Student: The target is a DUF3293 domain-containing protein from Pseudoxanthomonas.

Target sequence: MAQNSIPSGAPSTQALLEAYLAAVYRVELDDGTTLPLHVGQPAPAALERAMPATAWTLVTAWNPQSVPRSGAANDAADAMLRAELDALGLAKLRAGGGSDDGDWEERGWLVAGLDAAAADALARRYGQAGILHWAQGQPVRLRMYRPRPGGDATPHVDWPLL

Starting minibinder sequence: SDEYEGYTVSELAEALVDKANDEDGAEEAMRLIISQAKQLVDSGSISEEKAGTDLGKALLLILDTYRANGDDALADSFLEKFREIFNEIW

The two are predicted to dock like this:
Amino acid sequence: MAQNSIPSGAPSTQALLEAYLAAVYRVELDDGTTLPLHVGQPAPAALERAMPATAWTLVTAWNPQSVPRSGAANDAADAMLRAELDALGLAKLRAGGGSDDGDWEERGWLVAGLDAAAADALARRYGQAGILHWAQGQPVRLRMYRPRPGGDATPHVDWPLL
Amino acid sequence: SDEYEGYTVSELAEALVDKANDEDGAEEAMRLIISQAKQLVDSGSISEEKAGTDLGKALLLILDTYRANGDDALADSFLEKFREIFNEIW
Repeated sequence: MAQNSIPSGAPSTQALLEAYLAAVYRVELDDGTTLPLHVGQPAPAALERAMPATAWTLVTAWNPQSVPRSGAANDAADAMLRAELDALGLAKLRAGGGSDDGDWEERGWLVAGLDAAAADALARRYGQAGILHWAQGQPVRLRMYRPRPGGDATPHVDWPLL
Repeated sequence: SDEYEGYTVSELAEALVDKANDEDGAEEAMRLIISQAKQLVDSGSISEEKAGTDLGKALLLILDTYRANGDDALADSFLEKFREIFNEIW
């Protein structure tokens, strides 16, 4: 699948929304266990027990606006994101998302304790078009940093003001 | 420069951290560290993933110095400057 091969210039909002809803998201626990996340479903109880928080955020520094770039650029941006999270003292777990068929994968972090506004600020600093973010007791939600397409009513998607 | 030839990114960061105590010194240190990481990747001495990890460690070392000195505003500016310099060099 070629969502990551979209020409220079950012992909359309509809294309990104479809890709992010279809993506496979994973979080690695400290014991090496990998747990899935799905937009619209509760996070695994094992994850929320391992990382107790009022809210969780899955964010990447890779490929801003889903425009592919070199591995070194992505790894350095990830190191900057890791350093920012460490400076805030926030618990984090290695995470990622990718296409179901494995054509693409982006590494990032699941972070405990950011409220929605802080998660939005972080995502915007790294030029991301979308993140996962949910509060305790709620299903996993997708947040999109693009103008909402007219008439879109996709459940479990938030469109924060730009 | 020739004086840092053969240094790992981590060794270079430790050599430069005492010079990274104001905005100009931190910027100079960042440029050298990022340039060394790029040179090591380009020569095949380390992977891109290793370079990224080592740059993150270097950033933390310098940020911890600012925090120890109570320079929270410089620490915030440092992260933005790091992104700018990385994009310039890499």

Tutor: Every structure and outcome here is a computed prediction, with no binding measurements behind it.

Student: What does G52A/L59V, in the binder's third helix, do?

Tutor: The starting design has no reliable placement on the target, so its residues have no known partners. This variant ranks lower and is also unplaced, leaving no contacts to explain why.

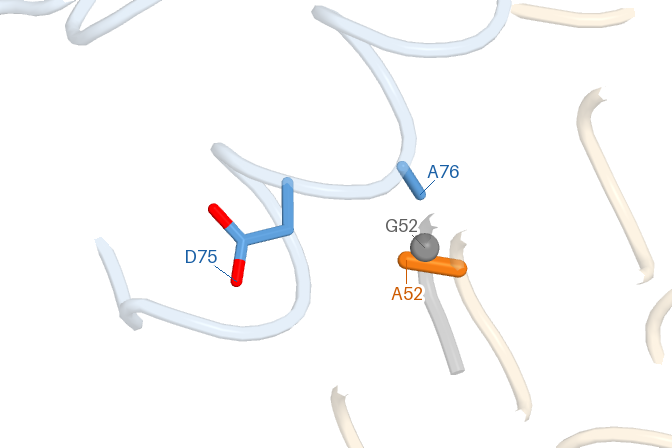
G52A is shown with target D75 and A76, with the old residue gray, the new one orange and target residues blue. These views use one predicted model apiece and draw its polar contacts as dashes; a bond that most other predictions lack is treated as absent in the text.

Student: What about L79D/R83E, in the binder's fourth helix?

Tutor: That is a predicted loss against the start. Both substitutions add negative charge, but without a dependable pose I cannot say what it meets.

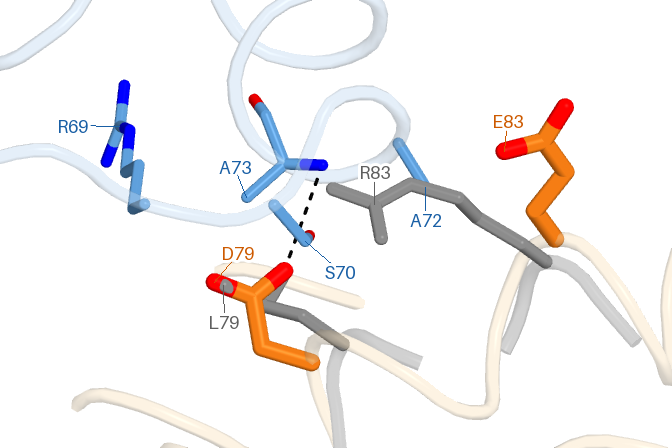
L79D/R83E is shown with target R69, S70, A72 and A73.

Student: And E48L/W90I, in helix 3 and at the binder's tail?

Tutor: The pair is expected to hurt. Aliphatic side chains replace an acid and a large ring, and the docking remains uncertain.

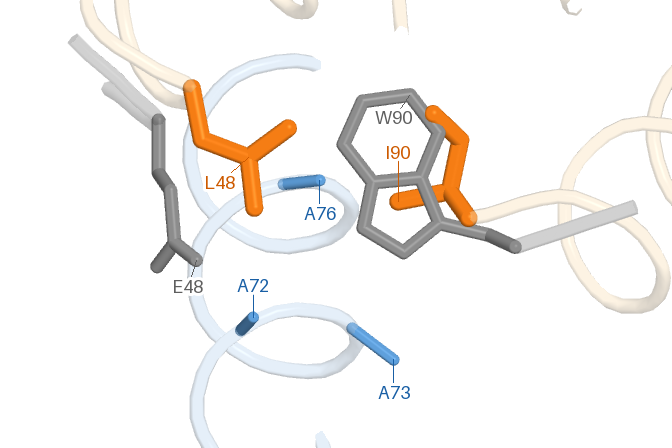
E48L/W90I appears with target A72, A73 and A76.

Student: T53E/F82Y adds an acid to helix 3 and a hydroxyl to helix 4. How does it fare?

Tutor: It ranks below the start, with no trustworthy interface to suggest a cause.

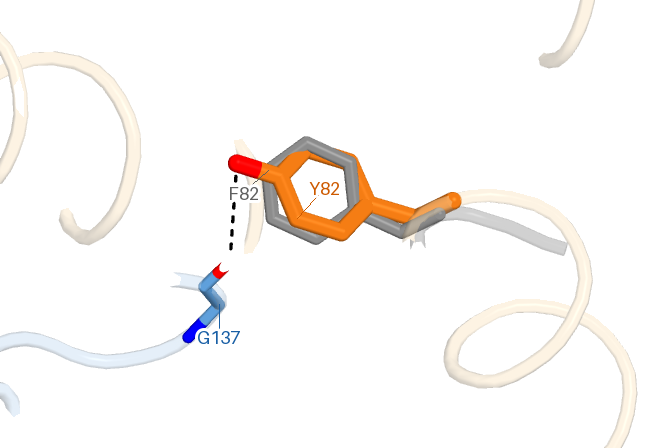
F82Y is drawn with target G137.

Student: Suppose that tyrosine comes with a larger hydrophobic residue in helix 3, as L60F/F82Y?

Tutor: This is predicted to diminish binding, and the pose stays unresolved. F82Y never appears alone, so it cannot take the blame.

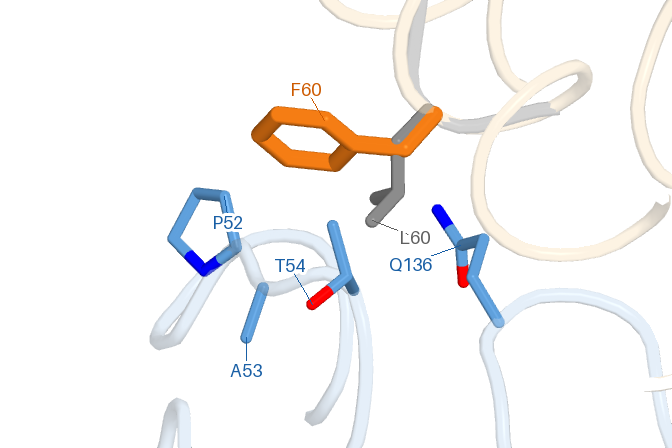
L60F is shown with target P52, A53, T54 and Q136.

Student: How about L79R/W90F, a positive charge in helix 4 and a smaller terminal ring?

Tutor: It ranks lower than the start. Its placement is too doubtful to interpret.

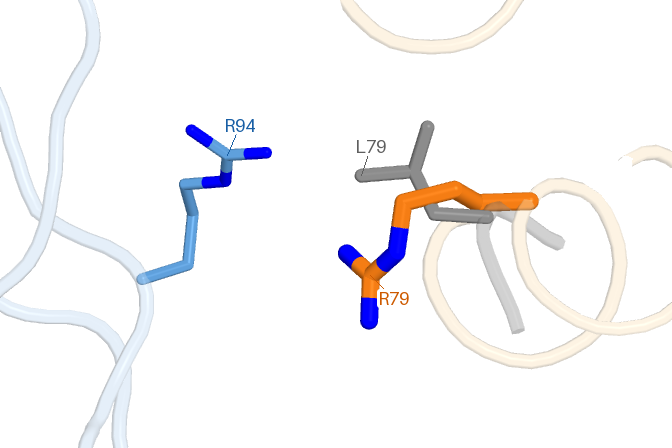
L79R appears with target R94.

Student: What follows from E49Y/T53E, which moves an acid one turn along helix 3?

Tutor: A predicted loss, again without credible contacts to account for it.

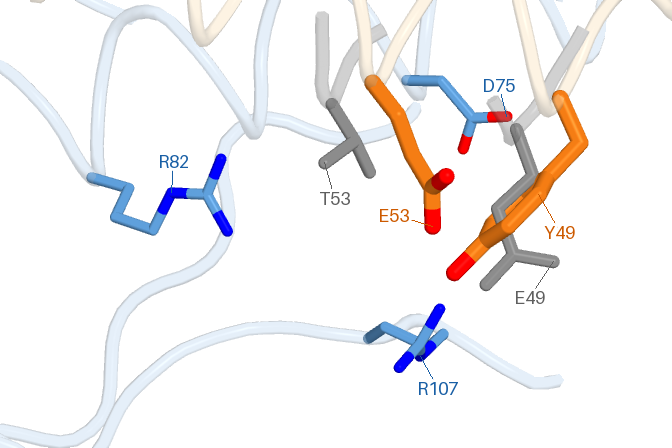
E49Y/T53E is drawn with target D75, R82 and R107.

Student: E48R/R83K reverses one charge and keeps another. What happens?

Tutor: It is expected to hurt, and no clear binding mode emerges. The start is still the current lead.

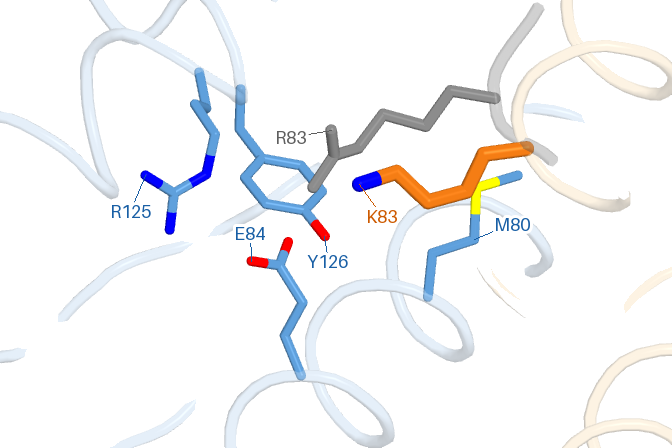
R83K is shown with target M80, E84, R125 and Y126.

Student: And two aromatic rings in helix 3, E48Y/R67F?

Tutor: The ranking is essentially unchanged, so neither is kept. Binder Y48 rests against target A72, while F67 finds no consistent partner.

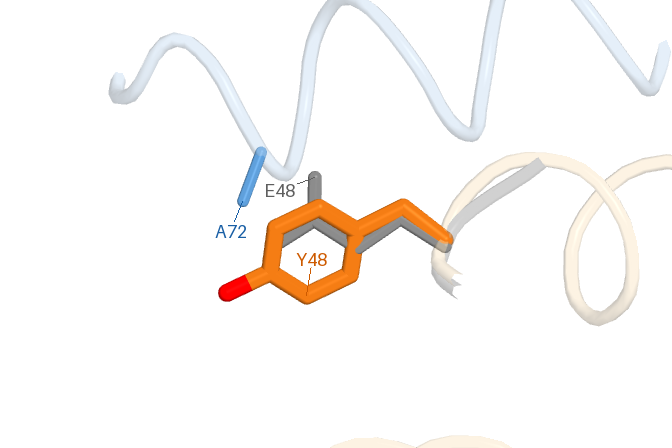
E48Y appears with target A72.

Student: What does E48P/L79H do?

Tutor: The original glutamate and leucine have no assignable contacts. Replacing them brings a large predicted gain, and this becomes the current lead. Binder P48 sits against target A72, while binder H79 lies against target R125 and hydrogen-bonds to it. Proline may suit the small nonpolar alanine, and neutral histidine can accept a hydrogen bond from arginine, which leucine's side chain cannot. Their separate contributions are unknown.

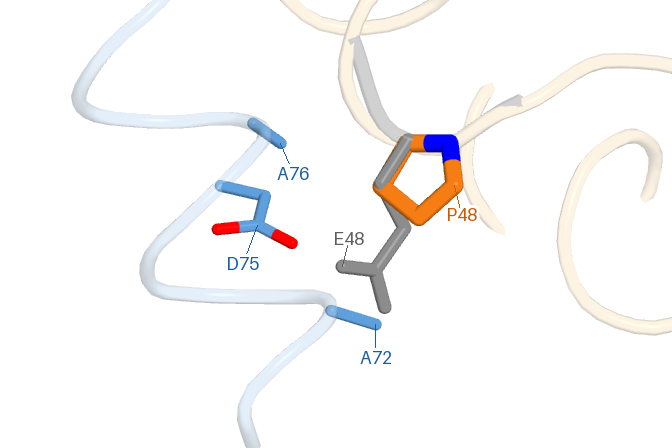
E48P is drawn with target A72, D75 and A76.

Student: On that background, what about E49D/G52F?

Tutor: In the current lead, binder E49 grazes target D75 and A79, and binder G52 grazes A76, A79 and M80. The variant ranks far lower and loses its reliable pose. A phenyl ring may not fit where glycine lets the helices approach, though the shorter acid could also matter.

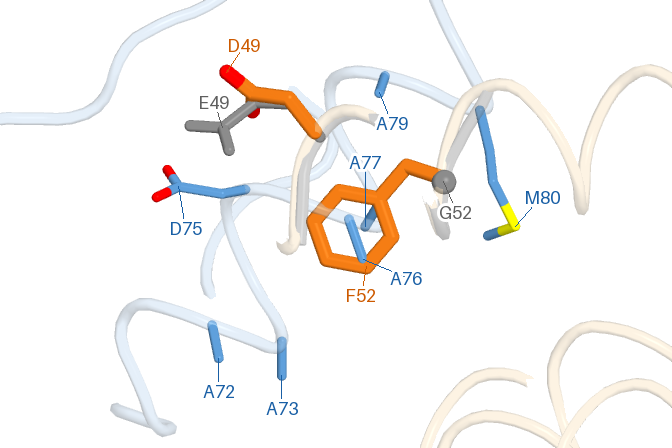
E49D/G52F is shown with target D75, A76, A79, M80 and their neighbors.

Student: And R83W/W90L?

Tutor: Binder R83 forms a salt bridge with target E84, lies against R125 and Y126, and hydrogen-bonds to Y126. Binder W90 covers target A72, A73 and A76. The pair is predicted to diminish binding sharply. W83 contacts target M80, R125 and Y126 without those polar bonds, L90 only brushes A73 and A76, and binder E80 loses its salt bridge to target R124. Too much bulk at 83 or poorer coverage of the alanines could be responsible.

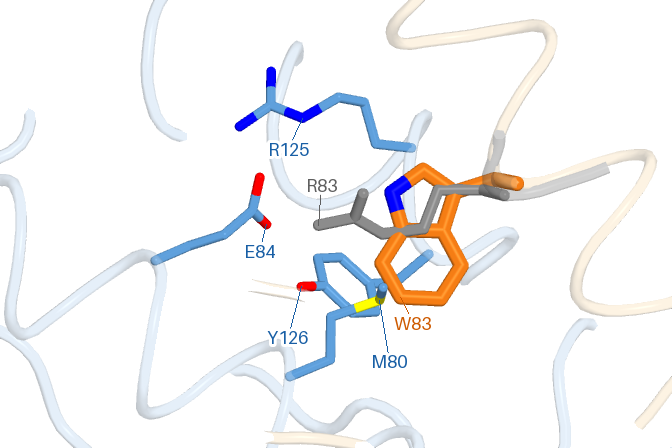
R83W appears with target M80, E84, R125 and Y126.

Student: How does G25A/R83L compare with the current lead?

Tutor: Binder G25, in helix 2, has no lasting target contact, and R83 has the partners just described. This design ranks higher and becomes the current lead. L83 nestles against target M80, R125 and Y126. Target E84 loses its salt bridge but gains packing from binder L59 and a hydrogen bond from binder H79. Leucine plausibly fits this partly nonpolar patch while letting its neighbors close in. A25 still has no steady contact but might stabilize its helix, so neither substitution earns sole credit.

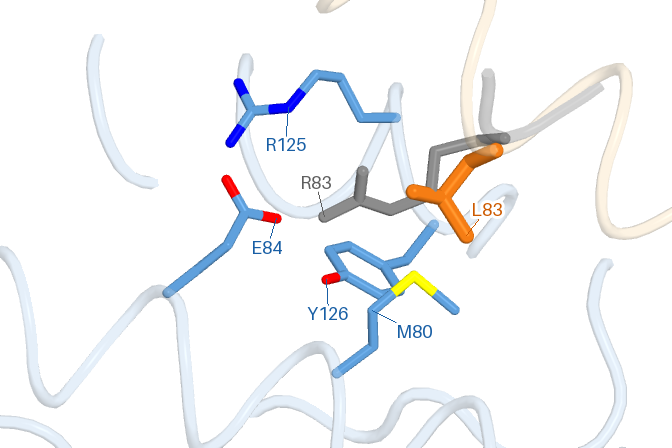
R83L is drawn with target M80, E84, R125 and Y126.

Student: What about G52M/L55V?

Tutor: Binder G52 skims target A76, A79 and M80, and binder L55 leans on M80. The result is a large predicted loss. M52 reaches target A76, but V55 has no stable partner, and binder L59 and H79 lose those new contacts with E84. Methionine may wedge the helices apart, while valine may be too short to reach M80.

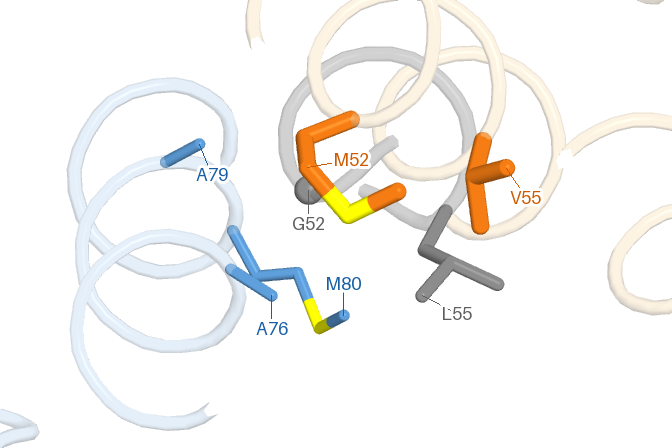
G52M/L55V is shown with target A76, A79 and M80.

Student: And P48S/W90F?

Tutor: Binder P48 touches target A72, and binder W90 spans A72, A73 and A76. The design ranks about level, so the current lead stays. S48 still meets A72, F90 keeps only A73, and binder E49 gains a salt bridge to target R82. Proline therefore seems dispensable, and the new bridge may offset the smaller ring's reduced coverage.

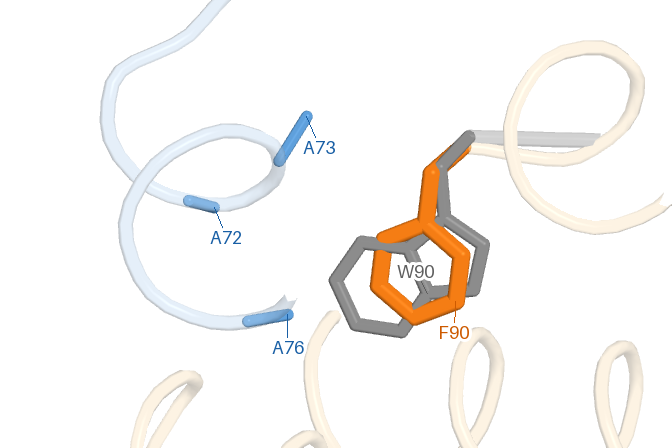
W90F appears with target A72, A73 and A76.

Student: What happens with G52Y/E80Y?

Tutor: Binder G52 lies lightly against target A76, A79 and M80, while binder E80 pairs with target R124. The change is expected to hurt badly, and the binder is no longer placed with confidence. Tyrosine probably crowds position 52, and at 80 it cannot supply the salt bridge's negative charge.

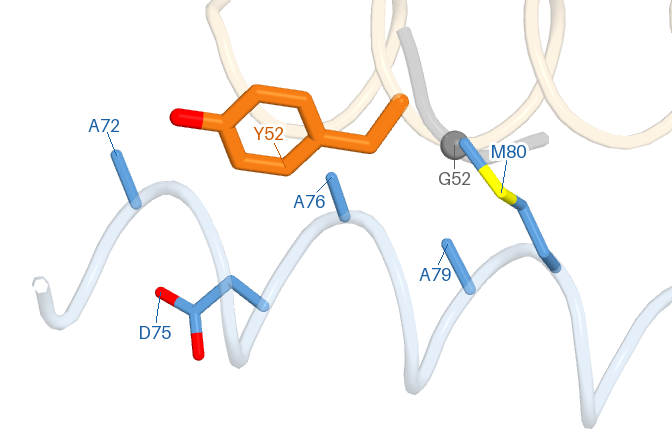
G52Y is drawn with target A72, D75, A76, A79 and M80.

Student: And G52M/F86M?

Tutor: Binder G52 has those same light contacts, and binder F86 lies across target A73, A76, A77 and M80. This ranks far lower, with no dependable pose. Crowding at 52 is again plausible, and flexible methionine may be a poor replacement for the flat ring at 86.

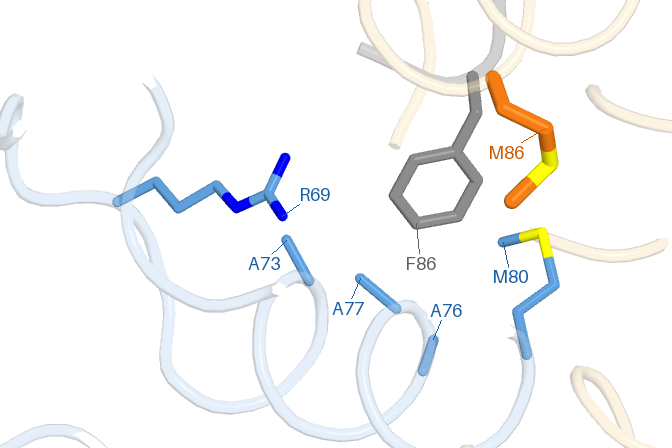
F86M is shown with target R69, A73, A76, A77 and M80.

Student: Which design comes out best overall?

Tutor: The one carrying G25A/E48P/L79H/R83L, which ranks far higher than the start and has a confidently predicted interface.

Final sequence: SDEYEGYTVSELAEALVDKANDEDAAEEAMRLIISQAKQLVDSGSISPEKAGTDLGKALLLILDTYRANGDDALADSFHEKFLEIFNEIW

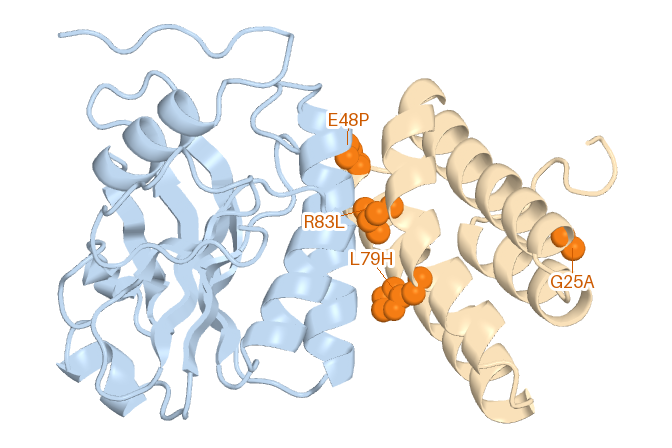
The final complex has the target in pale blue and the binder in pale orange, with side chains that differ from the start as orange spheres.

Student: So what does this target want from a binder?

Tutor: The predictions favor nonpolar coverage of its alanine-rich helix by binder helices 3 and 4 and the tail. Aromatic rings at binder 86 and 90 lie over the alanines, and a compact residue at 48 meets target A72. Binder L55, F82, L83 and F86 surround target M80, while binder L59 and L60 rest on target E84 and A87, respectively.

Around that core, the predictions favor matched polar partners. Binder H79 hydrogen-bonds to target E84 and R125, and an acid at binder 80 pairs with target R124. Binder T53 hydrogen-bonds to target R82, and binder N87 to target R69.

They also favor keeping glycine at binder 52, since every design that enlarges it ranks lower. Designs that shorten L55, remove the ring at 86 or 90, drop the acid at 80 or put tryptophan at 83 are disfavored too. All these substitutions come in pairs, so each warning about a single position is an inference.